# Varying a minibinder against a bacterial stress-response A/B barrel protein

The binder covers a surface where a helical stretch of the target lies beside strands of its β-sheet, presenting a mixture of nonpolar and charged side chains. The target is a bacterial stress-response A/B barrel domain-containing protein, and the binder is a helical miniprotein of 88 residues.

Target sequence: MIVHIVMFKFKDESKESNIKEVQKRLNALVTLIHELKFMEVGVNFTDSDRAFDLCLYSTFESKEDMAIYAIHPEHLKVVELIKTVTLESKVVDYIL

Starting binder: GLEERLKKETEEFIKKLEEAETGDELIEIVREFKEEFGEGSEIKKKFILEFVKSLLEVLKNRMSKEELKKVYSSPQFISDVRELLGDV

A model of the two together, with the target as the first chain:
Amino acid sequence: MIVHIVMFKFKDESKESNIKEVQKRLNALVTLIHELKFMEVGVNFTDSDRAFDLCLYSTFESKEDMAIYAIHPEHLKVVELIKTVTLESKVVDYIL
Amino acid sequence: GLEERLKKETEEFIKKLEEAETGDELIEIVREFKEEFGEGSEIKKKFILEFVKSLLEVLKNRMSKEELKKVYSSPQFISDVRELLGDV
């Protein structure tokens, strides 16, 4: 099982609403992309300069499925939004 | 300026995608594009998306099932696409 975890830091402009929209769009991907087996999206509640704003936890059956997800048309629509509203992201991928 | 140079370079890479005949050629073109565009600044984001949309069209319309499997199984392709698109 492939685990894909990403943390995002958002731009200050419209931050709360953009976090909610991205969370909604990411959660919907599990119904749109067959290769995406699980998606959980959490919003940070701590107040720290080191904290990121939103985290996704996702799973795939294989690295090939993760590649299909990465370039999937529905995923690309979410990527377009994310690139507009976020400052950075950090990722961890591992095999479980 | 910089934007005009990035546009011209992106158009050249898209032409390479359109001329590619194999999955191996696509993998190499993506690697080359990532080397030029992979250290993303804000100005590069729109060009990266333009390139990836063209890549998707080539994958969907011009590659056999066997070539697609080769591309999607490539660790290099996976790494380069993720660097270009960010980690989503």

All structures and binding effects here are inferred by computation, not measured. Each design is made from the incumbent, the best binder so far, and compared with it.

## Design 1: Val88Trp

The binder's last residue, Val88, rests against target Phe8, His75, Val79 and Ile82, while its backbone hydrogen-bonds to His4, Tyr69 and His75. Carrying Val88Trp, the binder is predicted to be weaker than the incumbent. It has no reliable placement on the target, perhaps because an indole is too large for this recess.

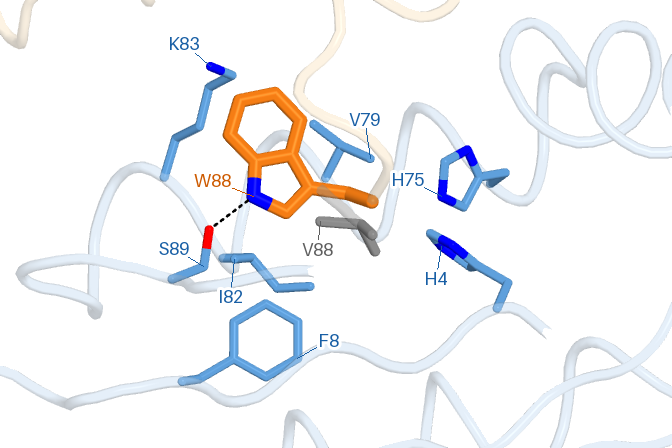
Val88Trp near target His4, Phe8, His75 and Val79, with the old side chain gray, the new one orange and target residues blue. These views use one predicted model apiece and draw its polar contacts as dashes; the description keeps to bonds found in a majority of the models.

## Design 2: Asp87Trp

Next door in the binder's tail, Asp87 lies against target Val91. Grafting Asp87Trp onto the incumbent loosens its modelled grip. The bound arrangement becomes uncertain, suggesting that a bulky aromatic fits poorly beside this strand.

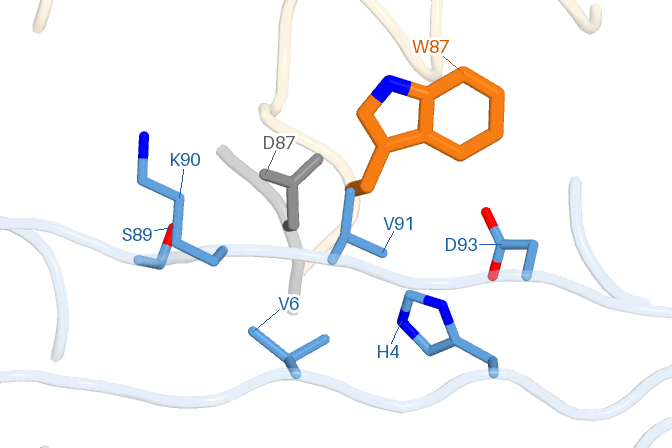
Asp87Trp with target Ser89, Lys90, Val91 and Asp93.

## Design 3: Lys69His

Lys69, on binder helix 4, makes no lasting contact with the target. Introducing Lys69His leaves the predicted affinity about the same. The histidine hydrogen-bonds to target Glu64, but such a bond may gain little over the bonds to water it replaces. The change is not kept.

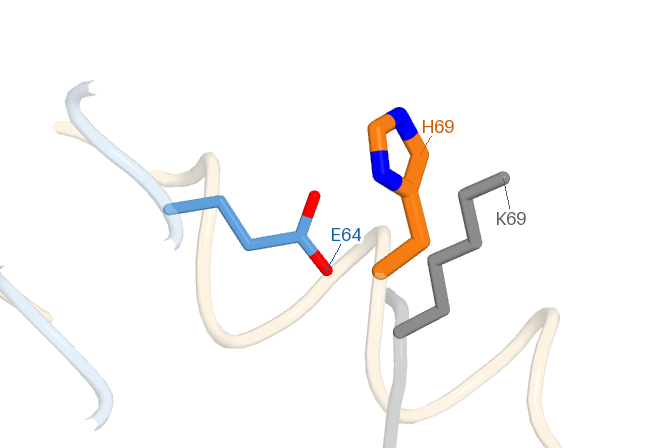
Lys69His with target Glu64.

## Design 4: Val88Ile

Val88Ile adds one carbon to the terminal side chain that sits among target Phe8, His75, Val79 and Ile82. Computed binding comes out roughly level with the incumbent, so valine stays. Isoleucine still touches Phe8, Val79 and Ile82 and keeps the backbone bonds to His4 and His75. The bond to target Tyr69 goes, as does one between the backbone of binder Leu84 and target Lys83. The recess seems to tolerate a similar branched side chain without rewarding it.

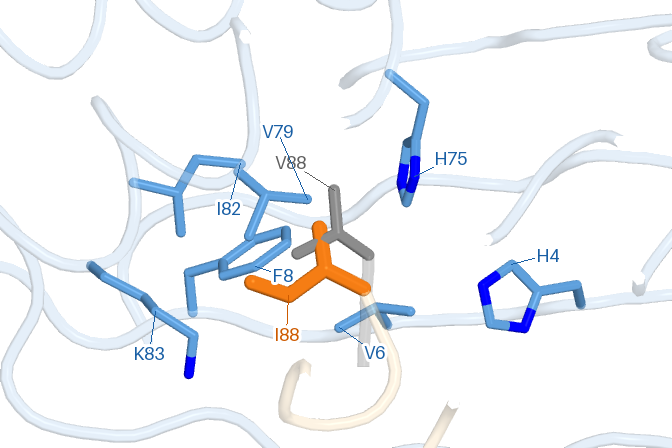
Val88Ile with target His4, Phe8, His75, Val79 and Ile82.

## Design 5: Asp87Lys

Asp87Lys reverses the charge of the residue lying against target Val91. With this change, the binder is expected to hold less well than the incumbent. No dependable complex emerges. Repulsion from target Lys90 could contribute, but neutral tryptophan also loses, so the common cause may be the removal of a short, acidic side chain.

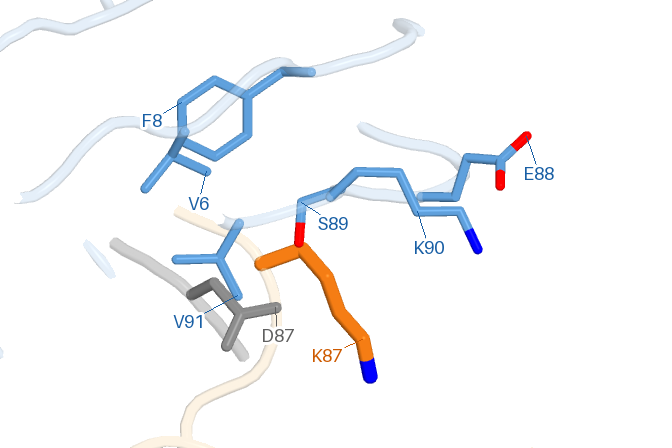
Asp87Lys, superimposed on the incumbent's pose, with target Glu88, Ser89, Lys90 and Val91.

## Design 6: Leu55Arg

Leu55, on binder helix 3, has no consistent partner on the target. Putting Leu55Arg into the incumbent greatly weakens its predicted hold, and the binder no longer docks convincingly. Lost contacts cannot explain this. The leucine may support the binder's own fold, or a charge may be unwelcome near target Ile71.

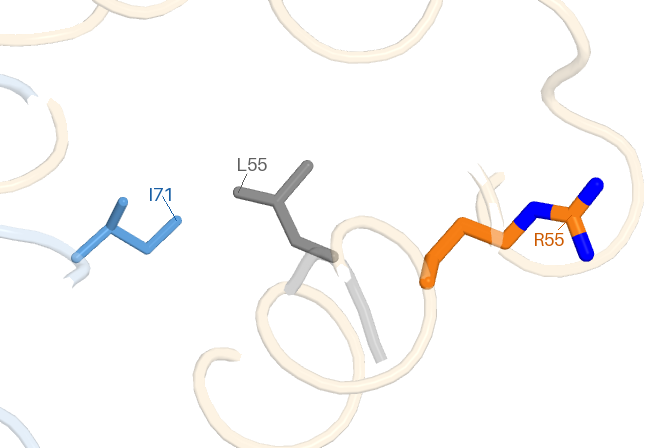
Leu55Arg, overlaid on the incumbent's pose, with target Ile71.

## Design 7: Leu85Glu

Leu85, on binder helix 5, nestles against target Leu76 and Val79, and its backbone hydrogen-bonds to Lys83. Introducing Leu85Glu lowers the computed affinity. The variant finds no well-defined position, probably because burying a carboxylate against nonpolar side chains costs hydration and offers nothing in return.

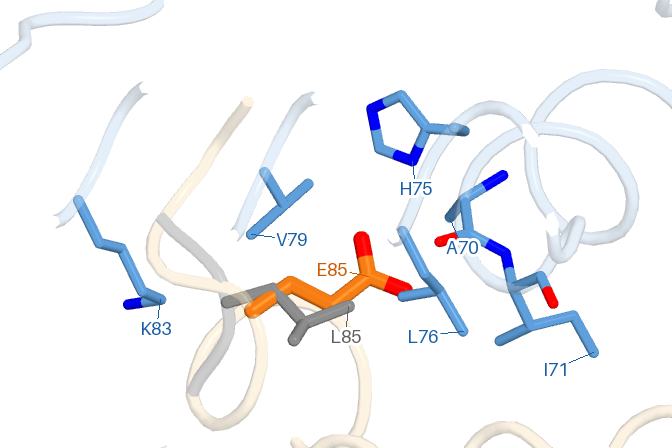
Leu85Glu with target Leu76, Val79 and Lys83.

## Design 8: Lys45Phe

Lys45, on binder helix 3, runs alongside target Lys83 and hydrogen-bonds to its backbone. For Lys45Phe, the predicted result is a large gain in binding, and this design becomes the incumbent. The ring lies against target Val79 and Lys83. Covering nonpolar surface, and perhaps removing a positive charge beside another, seems to outweigh losing the hydrogen bonds that binder Lys45 and Leu84 made to Lys83.

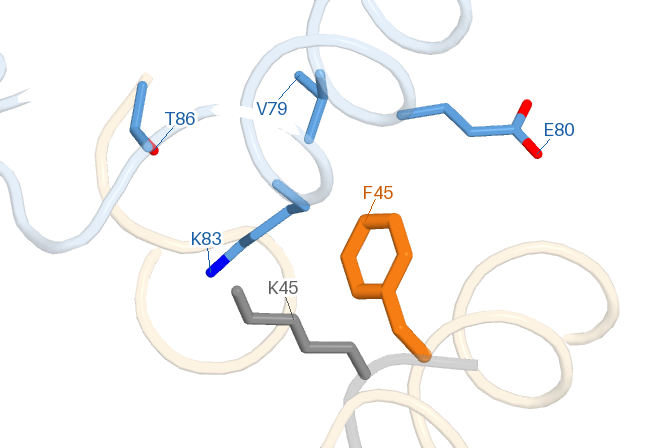
Lys45Phe with target Val79, Glu80 and Lys83.

## Design 9: Tyr72Trp, Ile78Phe and Val81Met

In the incumbent, Tyr72 covers target Glu64, Ala67, Ile68 and Ile71, Ile78 grazes target Lys63 and Ala67, and Val81 meets target Ile71. Carrying Tyr72Trp, Ile78Phe and Val81Met, the binder is predicted to be weaker.

Trp72 and Met81 keep the same partners, and Phe78 settles against target Met66 and Ala67. Binder Arg82 also gains contact with target Val91, and Asp87 a hydrogen bond to target Ser89. These contacts do not explain the loss. Three larger side chains may crowd the interface, but none can be singled out.

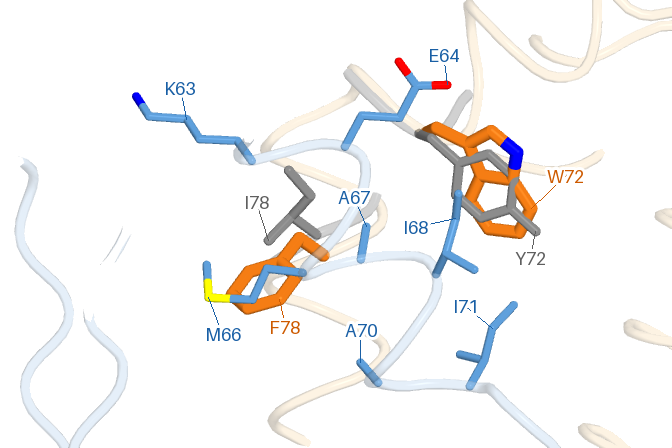
Tyr72Trp and Ile78Phe with target Glu64, Met66, Ala67, Ile68 and Ile71.

## Design 10: Leu56Tyr

Leu56, on binder helix 3, touches target Ile71 and Pro73. Grafting Leu56Tyr onto the incumbent greatly tightens its modelled grip, and the change is carried forward alongside Phe45. Tyrosine keeps both partners and adds target His72, so a broad, flat ring plausibly covers this junction between helices better.

Elsewhere, binder Leu55 now reaches target Ile71, Arg82 meets target Val91, and the Asp87 backbone bonds to target Ser89. A salt bridge from binder Glu42 to target Lys11 is lost. Some of the benefit may therefore come from a resettling of the whole binder.

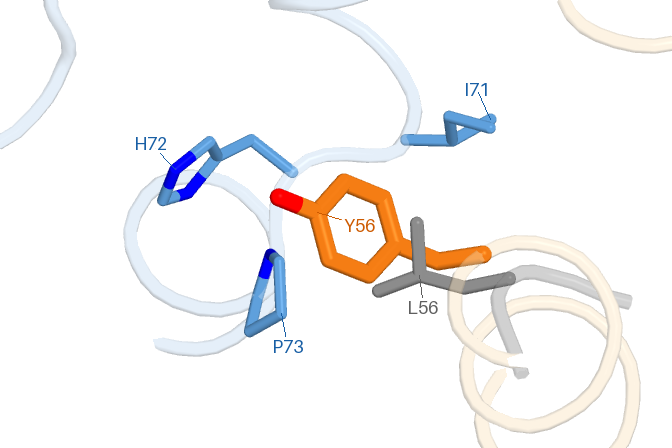
Leu56Tyr with target Ile71, His72 and Pro73.

## Design 11: Leu55Lys, Tyr56Phe and Tyr72Gln

All three original residues touch target Ile71, with Tyr56 also covering His72 and Pro73, and Tyr72 covering Glu64, Ala67 and Ile68. Introducing Leu55Lys, Tyr56Phe and Tyr72Gln sharply reduces the predicted affinity. No trustworthy binding mode remains. The charge at position 55 recalls Leu55Arg, and glutamine removes a broad aromatic contact, but the effects of the three changes cannot be separated.

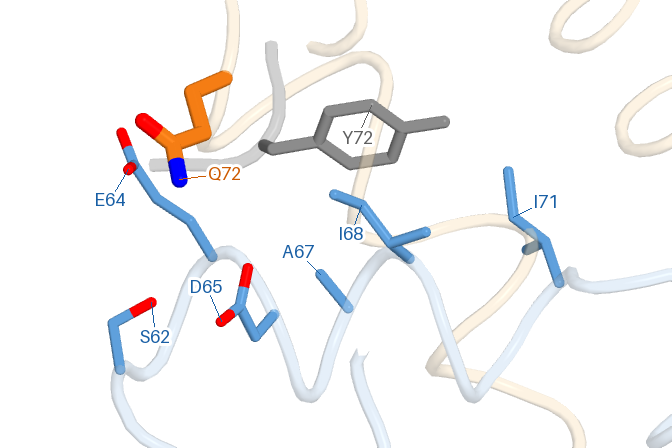
Tyr72Gln, superimposed on the incumbent's pose, with target Glu64, Ala67, Ile68 and Ile71.

## Design 12: Arg82Leu

Arg82, on binder helix 5, leans on target Val91 and forms a salt bridge with Asp93. For Arg82Leu, computed binding shows a loss relative to the incumbent. Leucine gives up both partners for target Met66. Binder Ile78 gains contact with target Lys63, Glu64 and Ala67, while binder Leu49, Leu55 and Tyr72 lose Leu76, Ile71 and Ala67, respectively. Arginine's reach and charge probably tether the binder to the sheet and help set its angle.

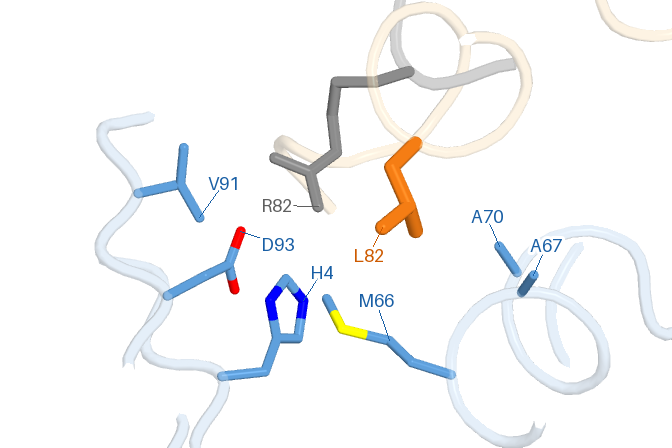
Arg82Leu with target Met66, Val91 and Asp93.

## Design 13: Val52Asp

Val52, on binder helix 3, sits against target Ile71 and Leu76. With Val52Asp, the binder is expected to be far weaker than the incumbent. It cannot be placed with any assurance. Aspartate is close to valine in size, so the likely trouble is a charge pressed into a nonpolar patch.

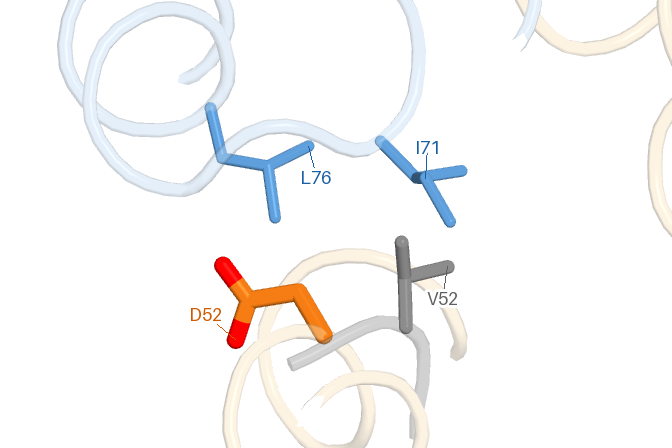
Val52Asp, overlaid on the incumbent's pose, with target Ile71 and Leu76.

## Design 14: Phe45Ala, Leu49Tyr and Tyr72Asp

Binder Phe45 contacts target Val79 and Lys83, Leu49 contacts Leu76 and Glu80, and Tyr72 spans Glu64, Ala67, Ile68 and Ile71. Grafting Phe45Ala, Leu49Tyr and Tyr72Asp onto the incumbent severely loosens its predicted grip. Ala45 has no stable partner, Tyr49 retains only Glu80, and Asp72 only Glu64. Binder Arg82 also slips off target Val91. Nonpolar contact is lost at all three changed sites, which probably explains the decline, though their shares are unknown.

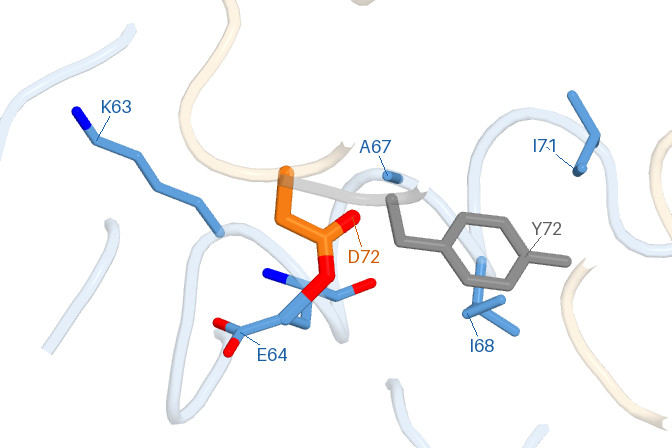
Tyr72Asp with target Glu64, Ala67, Ile68 and Ile71.

## Design 15: Lys53Val, Asp87Glu and Val88Met

Binder Lys53 only brushes target Leu76. Asp87 lies along target Ser89, Lys90 and Val91, and Val88 against His75 and Val79, their backbones bonding to Ser89 and His4, respectively. Introducing Lys53Val, Asp87Glu and Val88Met causes a large drop in computed affinity. The docking becomes unreliable. Longer side chains may unseat the tail, although a cost from Val53 cannot be excluded.

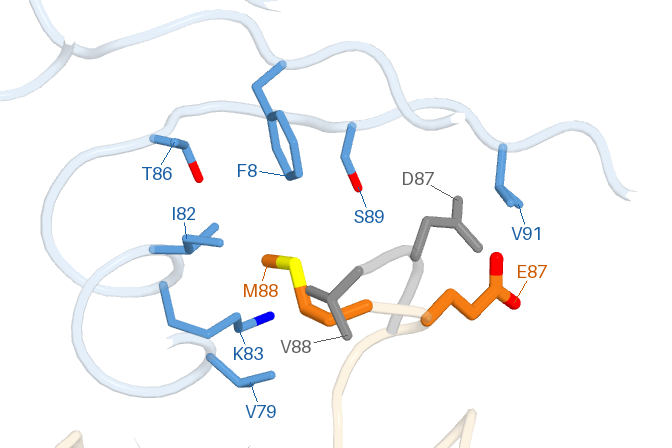
Val88Met and Asp87Glu with target Phe8, Val79, Ile82, Ser89 and Val91.

## Design 16: Lys53Arg, Leu68Gln and Ile78Met

Binder Lys53 and Ile78 make only glancing contact with target Leu76 and Ala67, respectively, and Leu68 on helix 4 has no regular target partner. For Lys53Arg, Leu68Gln and Ile78Met together, the prediction is a gain in binding, and all three pass into the new incumbent. Arg53 forms a salt bridge with target Glu80, Met78 sits more fully on Ala67, and Gln68 remains unengaged. Either interface contact could help, but no change is tested alone.

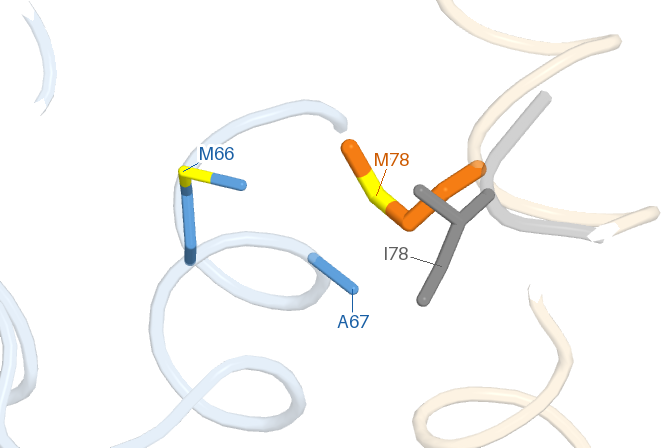
Ile78Met with target Met66 and Ala67.

## Design 17: Leu55Phe

Binder Leu55 rests on target Ile71 in the incumbent. Carrying Leu55Phe, the binder is predicted to hold about as well, so leucine stays. The ring touches the same Ile71 and finds no further partner. Taken with the arginine and lysine variants, this suggests that nonpolar character matters more here than exact shape.

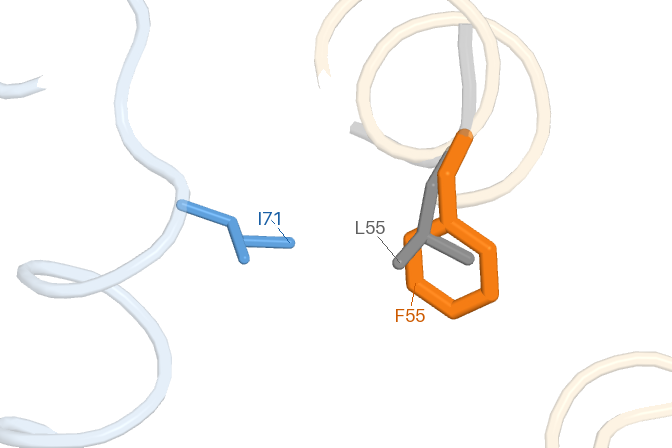
Leu55Phe with target Ile71.

## What this target wants from a binder

The best binder overall is design 16, which carries Lys45Phe, Lys53Arg, Leu56Tyr, Leu68Gln and Ile78Met. It is predicted to bind far better than the start, with a confidently modelled interface.

Final binder: GLEERLKKETEEFIKKLEEAETGDELIEIVREFKEEFGEGSEIKFKFILEFVRSLYEVLKNRMSKEEQKKVYSSPQFMSDVRELLGDV

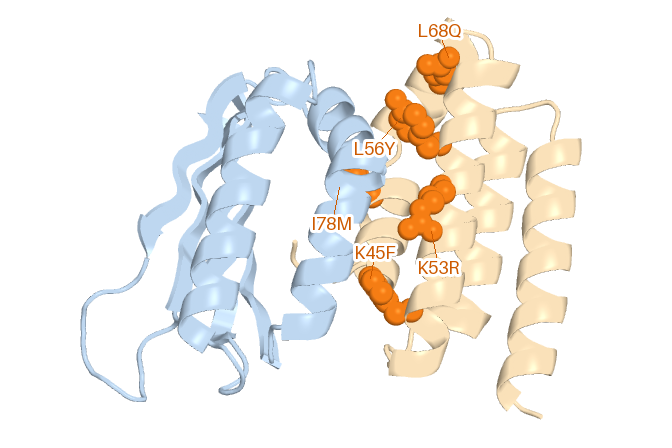
The final complex, with the target pale blue, the binder pale orange and side chains that differ from the start as orange spheres.

The predictions favor broad nonpolar cover of target Ile71, Pro73, Leu76 and Val79. On binder helix 3, the clearest gains come from aromatic rings, Phe45 and Tyr56, flanking the aliphatic Leu49 and Val52, with leucine or phenylalanine at 55. Binder Tyr72, Phe77 and Val81 also gather around target Ile71, while Met78 meets Ala67 and Leu85 meets Leu76.

Charge appears best placed where it has a partner: binder Arg82 with target Asp93 and, less certainly, Arg53 with target Glu80. In the tail, whose backbone bonds to the target's strands, the models prefer aspartate at 87 and valine or isoleucine at 88.

The predictions argue against charge at binder positions 52, 55 and 85, against long or bulky replacements in the tail, and against enlarging 72, 78 and 81 together. Smaller polar residues at 72 are also suspect, though they appear only alongside other changes.